Side-chain changes in a nanobody designed against FlgN

The target was the bacterial protein FlgN: MRKSAWEKTQEEILKERAEVLGRAGEALAAALSELDRIDRLIVESMRTAGESPGREALAEINGEIRRYNRAREYAELRYYYLIVTREAMGIRRHKAVEEVYRIPPKRKYL

The starting nanobody, numbered sequentially along its chain, was: QLQLQESGPGLVKPSETLSLTCTVSGGSINLDVFAWGWIRQPPGKGLEWIGHIGYGESTNYNPSLENRVTISVDTSKNQFSLKLSSVTAADTAVYYCARFYPTFLGSVELLYRGQGTLVTVSS

Structure prediction before any mutation:
């Protein structure tokens, strides 16, 4: 059976919605990946500085923690955008997003 | 300047509880930033993570040991401890206390460890 013009249009709409949700999820995943990247920089800086870091090393580590916390704020923004995008498409329950995309707590300075 | 020093009995009988204390000097136990815990090295084998205590006094233990392990902290003495119950000869190892950095993805990165103390489980 041939699909009607209406059915082809509905398929295109569903495809576009899936693509928009995919991009929103990818943007959030990328934002969370930045947190892991900064964590690795923090670890490297701590290992380089040793057990009793000097004033300059502490300032550098705290600068990296500040970048982590700013990246965390951006991840929260991307999370919000994903929720808004899902609600615009009629999805009202977001527990699956909370389970897949966990925003970590803010890190305290040294 | 930061020093982690293990203390406790070097000989423990089978079925008893292995108990170790780590005394931290040259710095304070900060659970807000770091995790603090224990690793061990059985003779002729690699390092094995036992567990740690971190933010909010939350504990994380190696699944193979979790039924027998308790890690606790006493901030007033600047100490944390390990209790491993029901020991066997397989628990003979050099035990190290350590400071870790807990990453976002849930792994912990070893930053510094003590000199280690040998604990032998033997009759």
């Amino acid at each position: 059976m041939r699909k009607s013009a209406w059915e082809k249009t509905q398929e295109e709409i569903l495809k576009e919605r899936a693509e928009v949700l995919g991009r929103a999820g990818e943007a959030l995943a990328a934002a969370l990946s930045e947190l892991d990247r900064i964590d690795r920089l923090i670890v490297e800086s701590m290992r380089t500085a040793g057990e009793s870091p000097g004033r300059e090393a502490l300032a550098e580590i705290n600068g990296e923690i500040r970048r982590y916390n700013r990246a965390r704020e951006y991840a929260e923004l991307r999370y919000y955008y994903l929720i808004v995008t899902r609600e615009a498409m009629g999805i009202r329950r977001h527990k699956a997003v909370e389970e897949v995309y966990r925003i970590p707590p803010k890190r305290k300075y040294l | 300047q930061l020093q982690l020093q293990e203390s406790g009995p070097g000989l423990v009988k089978p079925s008893e509880t292995l108990s170790l204390t780590c005394t931290v000097s040259g710095g304070s136990i900060n659970l807000d930033v770091f995790a603090w815990g224990w690793i061990r090295q059985p003779p002729g084998k690699g390092l094995e993570w036992i567990g740690h205590i971190g933010y909010g006094e939350s504990t994380n233990y190696n699944p193979s040991l979790e039924n027998r392990v308790t890690i606790s902290v006493d901030t007033s003495k600047n100490q944390f401890s390990l209790k491993l119950s029901s020991v066997t000869a397989a628990d003979t190892a050099v035990y190290y206390c350590a400071r870790f950095y807990p990453t976002f993805l849930g792994s912990v990165e070893l930053l510094y460890r003590g000199q280690g103390t040998l604990v032998t489980v033997s009759s």

All structures and effects on binding described here came from a prediction model, not from laboratory measurement.

The first variant combined V to W at position 33 in CDR1 with F to L at position 104 in CDR3. V33 had touched target L110, while F104 lay against target L32, L35, D36 and P104 and made a backbone hydrogen bond to D39. Introducing the pair sharply decreased predicted affinity. No reliable pose emerged, and the effects of the two changes could not be separated.

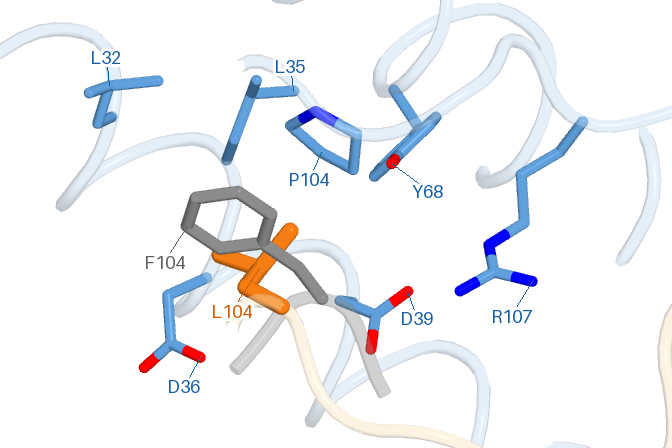
F to L at position 104, with the old side chain gray, the new one orange, and target residues including L32, L35, D36 and P104 blue. These views use one predicted model apiece and draw its polar contacts as dashes; only those that persist from model to model count as bonds in the text.

Next came D to Y at position 32, where the aspartate had formed a salt bridge with target K108. In this variant, predicted recognition of FlgN was far poorer than in the parent. The nanobody could not be placed with confidence, but losing the negative charge beside that lysine was a plausible cause.

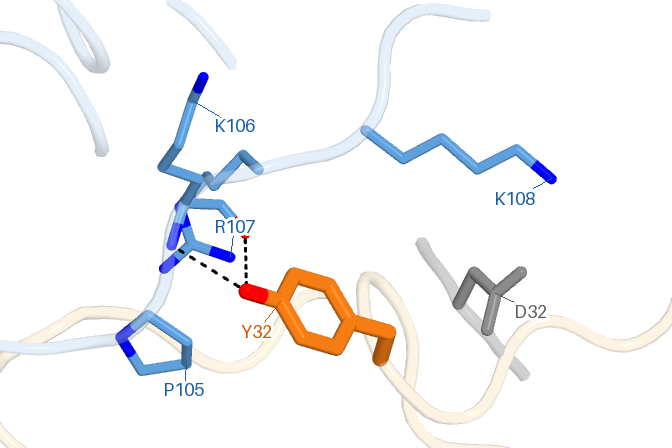
D to Y at position 32, beside target P105, K106, R107 and K108.

R to F at position 99 was paired with Y to Q at position 101. R99 had no consistent partner, whereas Y101 hydrogen-bonded to target D39 and R107 and packed against I42, V43 and M46. Modelled binding after these changes was much worse than the parent's, with no dependable pose. Glutamine probably could not cover the surface that the ring had, although the change at 99 may also have mattered.

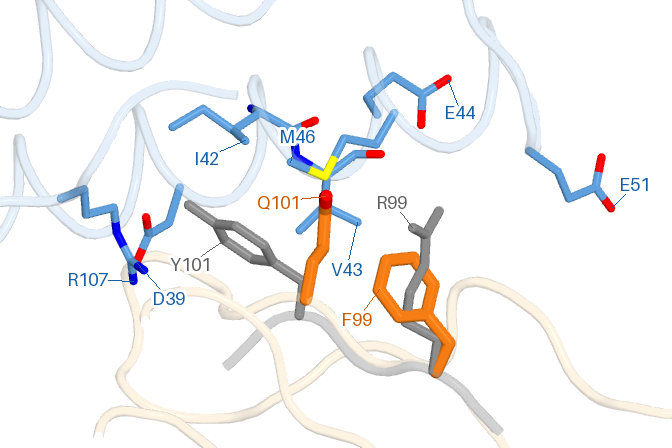
Y to Q at position 101 and R to F at position 99, overlaid on the parent's pose, with target D39, V43, E51 and R107.

T to M at position 103 replaced a threonine that rested against target D39. Introducing methionine greatly lowered predicted affinity and left the binding geometry uncertain. A longer side chain may have been hard to fit beside the target helix.

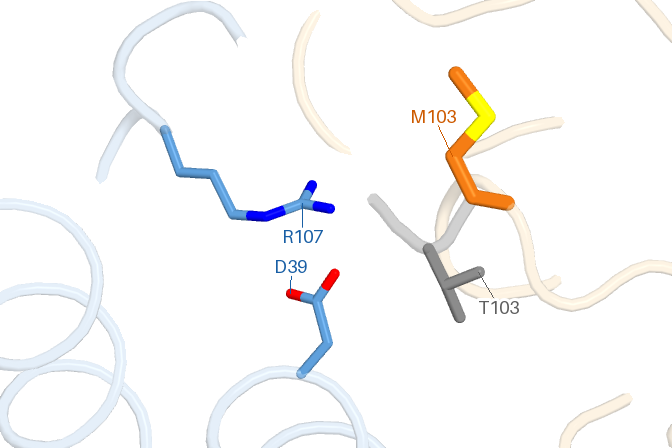
T to M at position 103, overlaid on the parent's pose, with target D39 and R107.

Another variant carried T to R at position 103 and L to I at position 110. T103 had touched target D39, and the nanobody's L110 had a backbone hydrogen bond to target R47. Computed recognition was far poorer than in the parent, and no trustworthy complex appeared. Arginine might have paired with D39, but like methionine it may have been too long; the isoleucine's share was unknown.

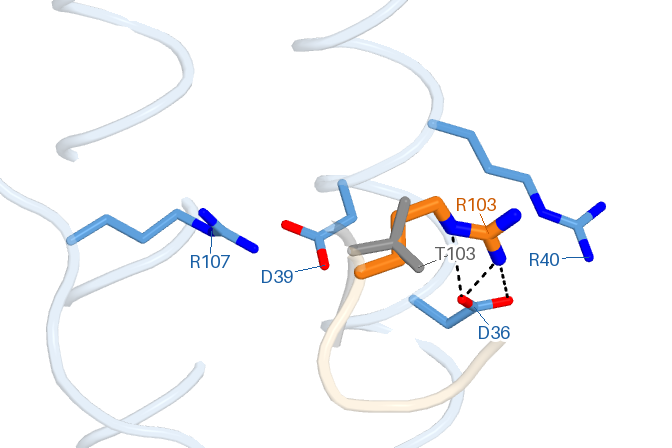
T to R at position 103, near target D36, D39, R40 and R107.

Y to E at position 101 came with P to D at position 102. The tyrosine had linked target D39 and R107, and the proline's backbone also hydrogen-bonded to R107. Predicted binding after these changes was far worse than the parent's, without a settled pose. Removing the ring and placing two acids near target D39 could each have contributed.

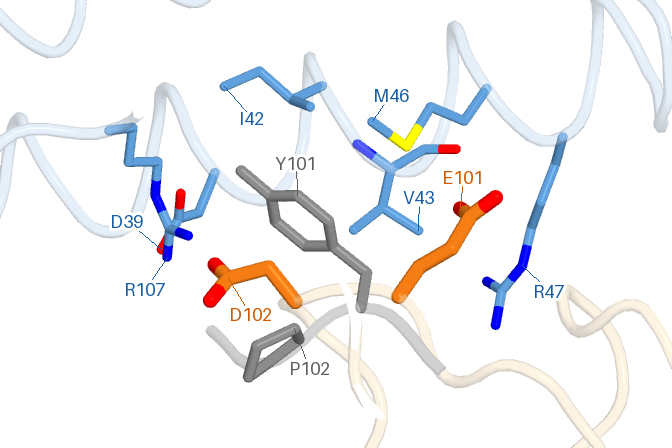
Y to E at position 101 and P to D at position 102, overlaid on the parent's pose, with target D39, V43, M46 and R107.

D to Y at position 32 returned alongside L to W at position 111, replacing the nanobody's partners for target K108 and M46, respectively. Introducing both cut expected affinity steeply, and the new contacts could not be assigned. The change at 32 had done similar damage alone, so this said little about the tryptophan beyond its failure to compensate.

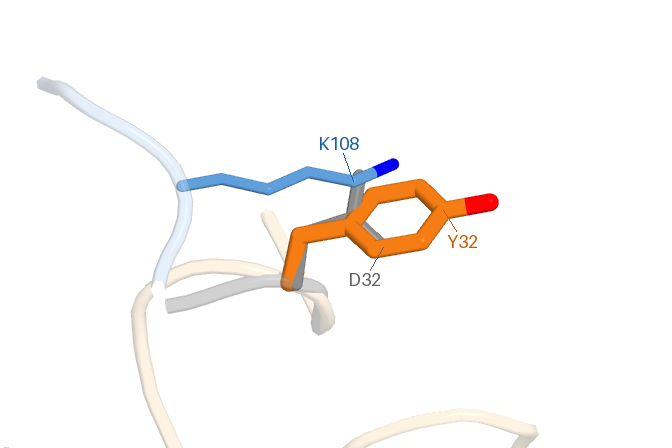
D to Y at position 32, overlaid on the parent's pose, with target K108.

V to W at position 33 was then combined with F to R at position 104. The valine had touched only target L110, and the phenylalanine had covered target L32, L35, D36 and P104. In this variant, predicted recognition improved over the starting design, and it became the parent.

W33 reached target M46, I65, R107, K108 and L110 and hydrogen-bonded to the K108 backbone. R104 kept the packing against target L32 and P104, adding a salt bridge to D36 and a backbone hydrogen bond to R102, while nanobody L105 drew back from D36. The first variant had also carried W33, so in that setting arginine was clearly favored over leucine at 104, perhaps because of the salt bridge. The tryptophan's own contribution was not isolated.

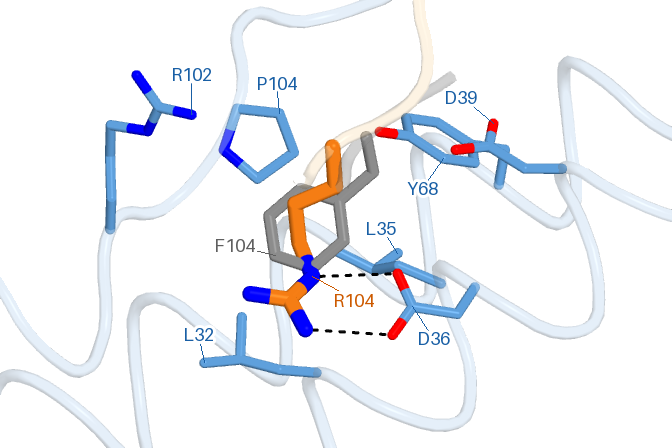
F to R at position 104, among target L32, L35, D36, R102 and P104.

On this parent, L to Y at position 105 replaced a leucine that only grazed target D36. Modelled binding after the change was much worse than the parent's. There was no reliable pose to inspect, but the loop may have lacked room for an aromatic ring here.

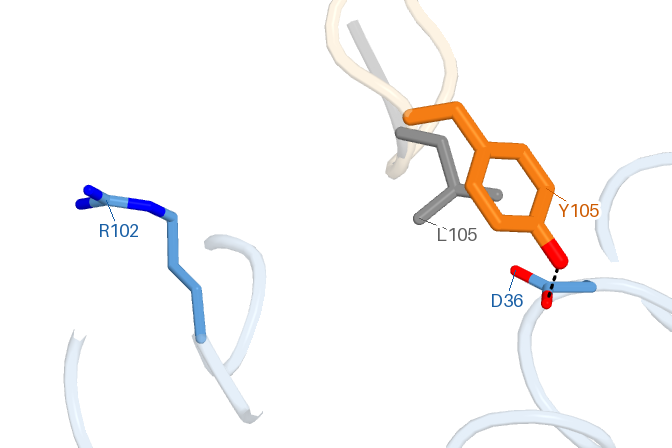
L to Y at position 105, with target D36 and R102.

Y to G at position 101 and P to Y at position 102 altered both nanobody residues that hydrogen-bonded to target R107; Y101 also lay across target D39, I42 and V43. Introducing them strongly decreased predicted affinity and left the complex ill defined. A tyrosine one position along apparently could not stand in for Y101, and glycine may have loosened the loop.

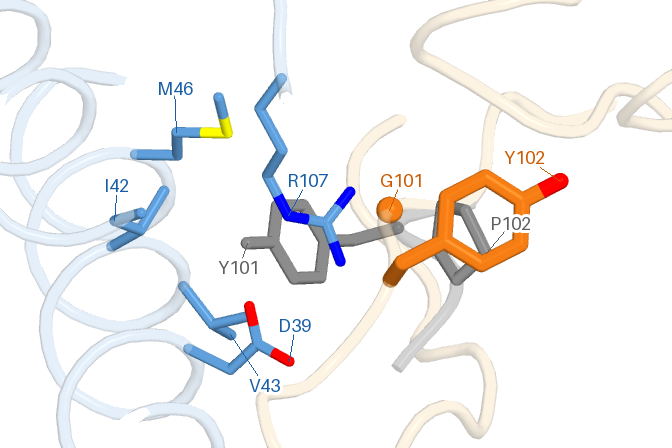
Y to G at position 101 and P to Y at position 102, overlaid on the parent's pose, with target D39, I42, V43 and R107.

Y to D at position 101 changed only the tyrosine spanning target D39 and R107. In this variant, computed recognition was far poorer than in the parent, with no convincing placement. Aspartate was probably too short to reproduce the ring's contacts, and target D39 may have repelled it.

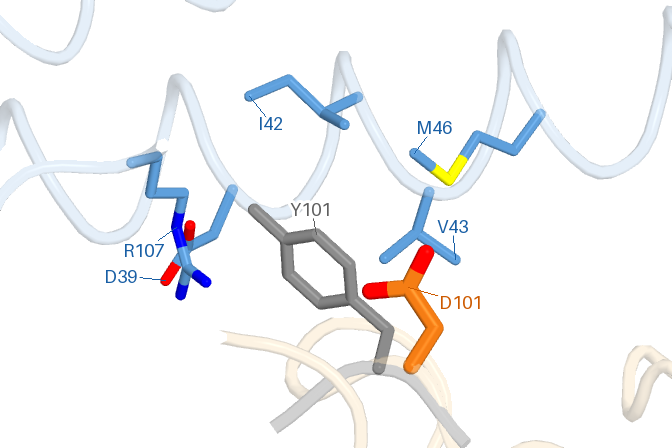
Y to D at position 101, overlaid on the parent's pose, with target D39, I42, V43 and R107.

L to W at position 105 again replaced the leucine at the edge of target D36. Predicted binding afterwards was far worse than the parent's. The pose was uncertain, but the agreement with the tyrosine result suggested a size limit at this position.

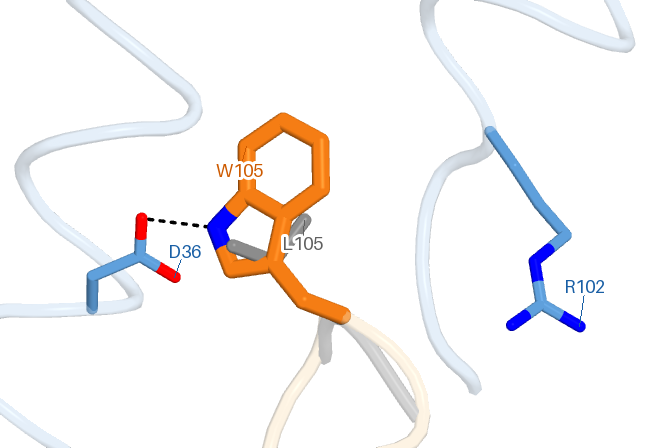
L to W at position 105, with target D36 and R102.

P to V at position 102 exchanged the proline whose backbone hydrogen-bonded to target R107. Introducing valine increased predicted affinity, and the change was carried forward. V102 itself only brushed R107, and Y101 stopped packing against that arginine while keeping its hydrogen bond. However, nanobody T103, R104 and L105 gained packing against target D39, L35 and D36, respectively. Releasing proline's backbone constraint may have let the neighboring residues settle onto the helix.

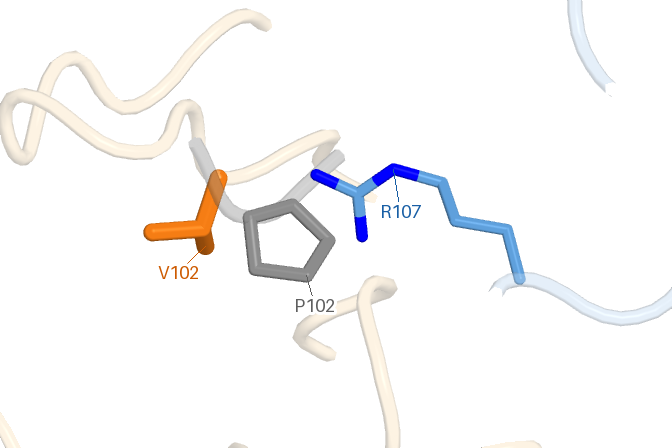
P to V at position 102, beside target R107.

Y to N at position 101 followed, at a tyrosine still bonded to target D39 and R107 and resting on I42 and V43. In this variant, modelled recognition was much poorer than in the new parent, and no clear pose emerged. Since asparagine is neutral, charge repulsion alone could not explain the losses at 101; the ring's reach and surface probably mattered.

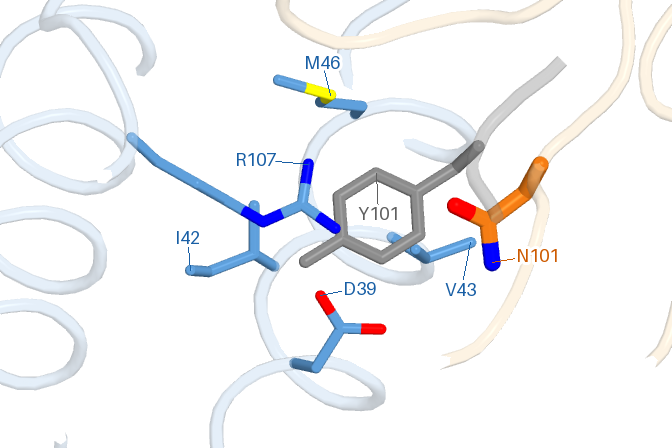
Y to N at position 101, with target D39, I42, V43 and R107.

F to V at position 34 shortened a CDR1 residue that lay against target M46 and L110. Predicted binding after this change was far worse than the parent's. V34 made no lasting contact, and the backbone hydrogen bond between nanobody L110 and target R47 disappeared. W33 and Y101 gained packing against target K108 and R107, respectively, but apparently not enough to replace the ring's hydrophobic contacts.

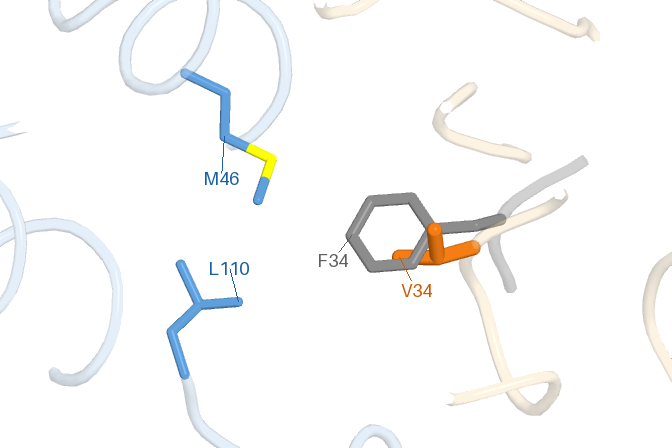
F to V at position 34, with target M46 and L110.

W to Y at position 33 was paired with R to V at position 104. In the parent, W33 touched target M46, I65 and R107, while R104 lay against target L32, L35 and P104, with a salt bridge to D36 and a backbone hydrogen bond to D39. Introducing the pair raised predicted affinity, and this variant became the parent.

The nanobody shifted on the target. Y33 contacted target I42, M46, I65, R107 and L110 and hydrogen-bonded to the K108 backbone. V104 fitted against target L35, D36, D39 and P104, with a backbone hydrogen bond to D36. Elsewhere, D32 gained a backbone hydrogen bond to target R107, R99 a salt bridge to target E51, and L105 a contact with target L32, while nanobody Q1, Y101 and T103 lost their packing against S52, I42 and D39, respectively. The salt bridge at 104 was thus dispensable here. The gain may have come from the overall reseating, and neither change could be credited alone.

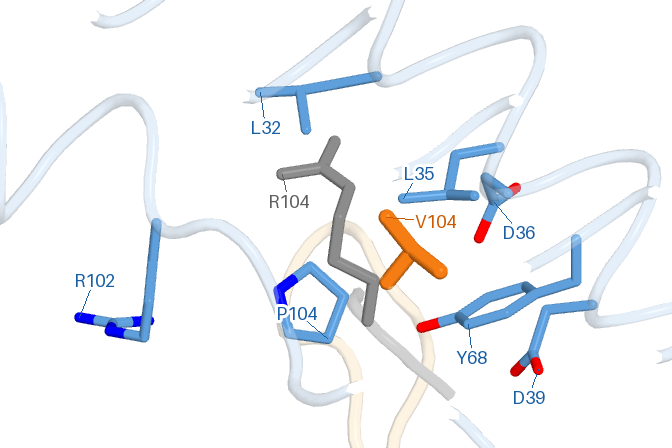
R to V at position 104, among target L32, L35, D36, D39 and P104.

F to I at position 34 was then tried with Y to M at position 101. F34 had touched target M46, and Y101 had hydrogen-bonded to target D39 while lying against R40 and V43. Computed recognition was far poorer than in the parent, with no credible pose. As with earlier changes at both sites, losing the aromatic rings was a likely cause, even though the replacements were hydrophobic.

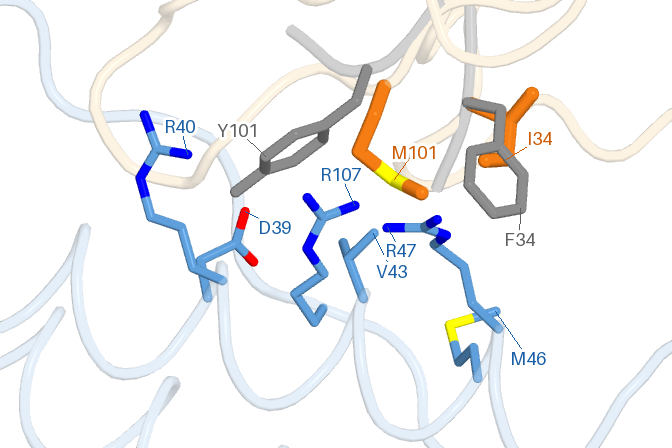
Y to M at position 101 and F to I at position 34, overlaid on the parent's pose, with target D39, R40, V43 and M46.

G to K at position 27 accompanied L to N at position 105. The glycine had skimmed target E51, and the leucine had packed against target L32 and D36. Predicted binding after these changes was worse than the parent's. K27 found no stable partner, and N105 hydrogen-bonded to D36 but gave up L32. The pose moved, and Y33 lost target M46 and I65, although Q1, Y33 and F34 picked up target S52, K108 and L110, respectively. Reduced hydrophobic packing was a plausible explanation, but either change could have been responsible.

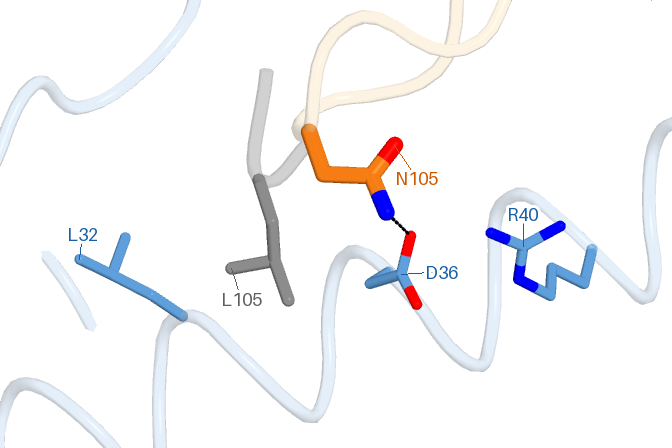
L to N at position 105, with target L32, D36 and R40.

The best design overall carried V to Y at position 33, P to V at position 102 and F to V at position 104. It had a confidently modelled interface and was predicted to bind far better than the start.

Its sequence was: QLQLQESGPGLVKPSETLSLTCTVSGGSINLDYFAWGWIRQPPGKGLEWIGHIGYGESTNYNPSLENRVTISVDTSKNQFSLKLSSVTAADTAVYYCARFYVTVLGSVELLYRGQGTLVTVSS

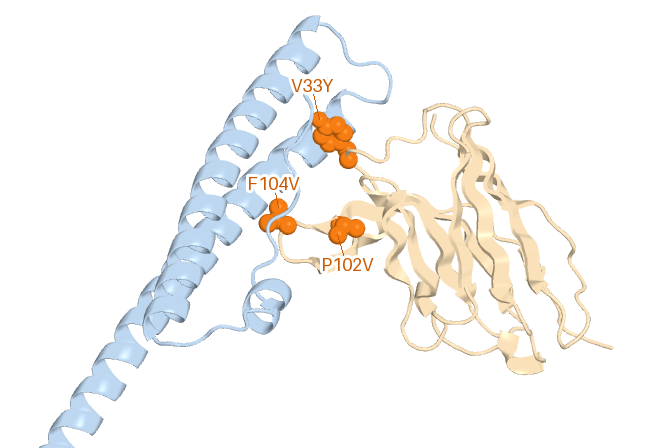
The whole final complex, with FlgN pale blue, the nanobody pale orange and the side chains that differ from the start as orange spheres.

Taken together, the predictions favored a binder that engaged both the target's helical face from L32 to M46 and its loop from P104 to L110. In CDR1, that meant aspartate at 32 beside target K108, phenylalanine at 34 against target M46, and an aromatic hydrogen-bond donor at 33 that could reach both target I65 and the K108 backbone. In CDR3, they favored tyrosine at 101 bonded to target D39, valine over proline at 102, and leucine at 105 against target L32 and D36. The choice at 104 was seen only in combination: arginine did well with W33, and valine did better with Y33 and V102. Salt bridges from nanobody R99 and E109 to target E51 and R40, and the packing of Y55 against target P105, completed the interface.

The predictions disfavored every variant that replaced Y101, as well as tyrosine at 32, smaller aliphatic residues at 34, long side chains in place of T103, leucine at 104 alongside W33, and aromatic rings at 105.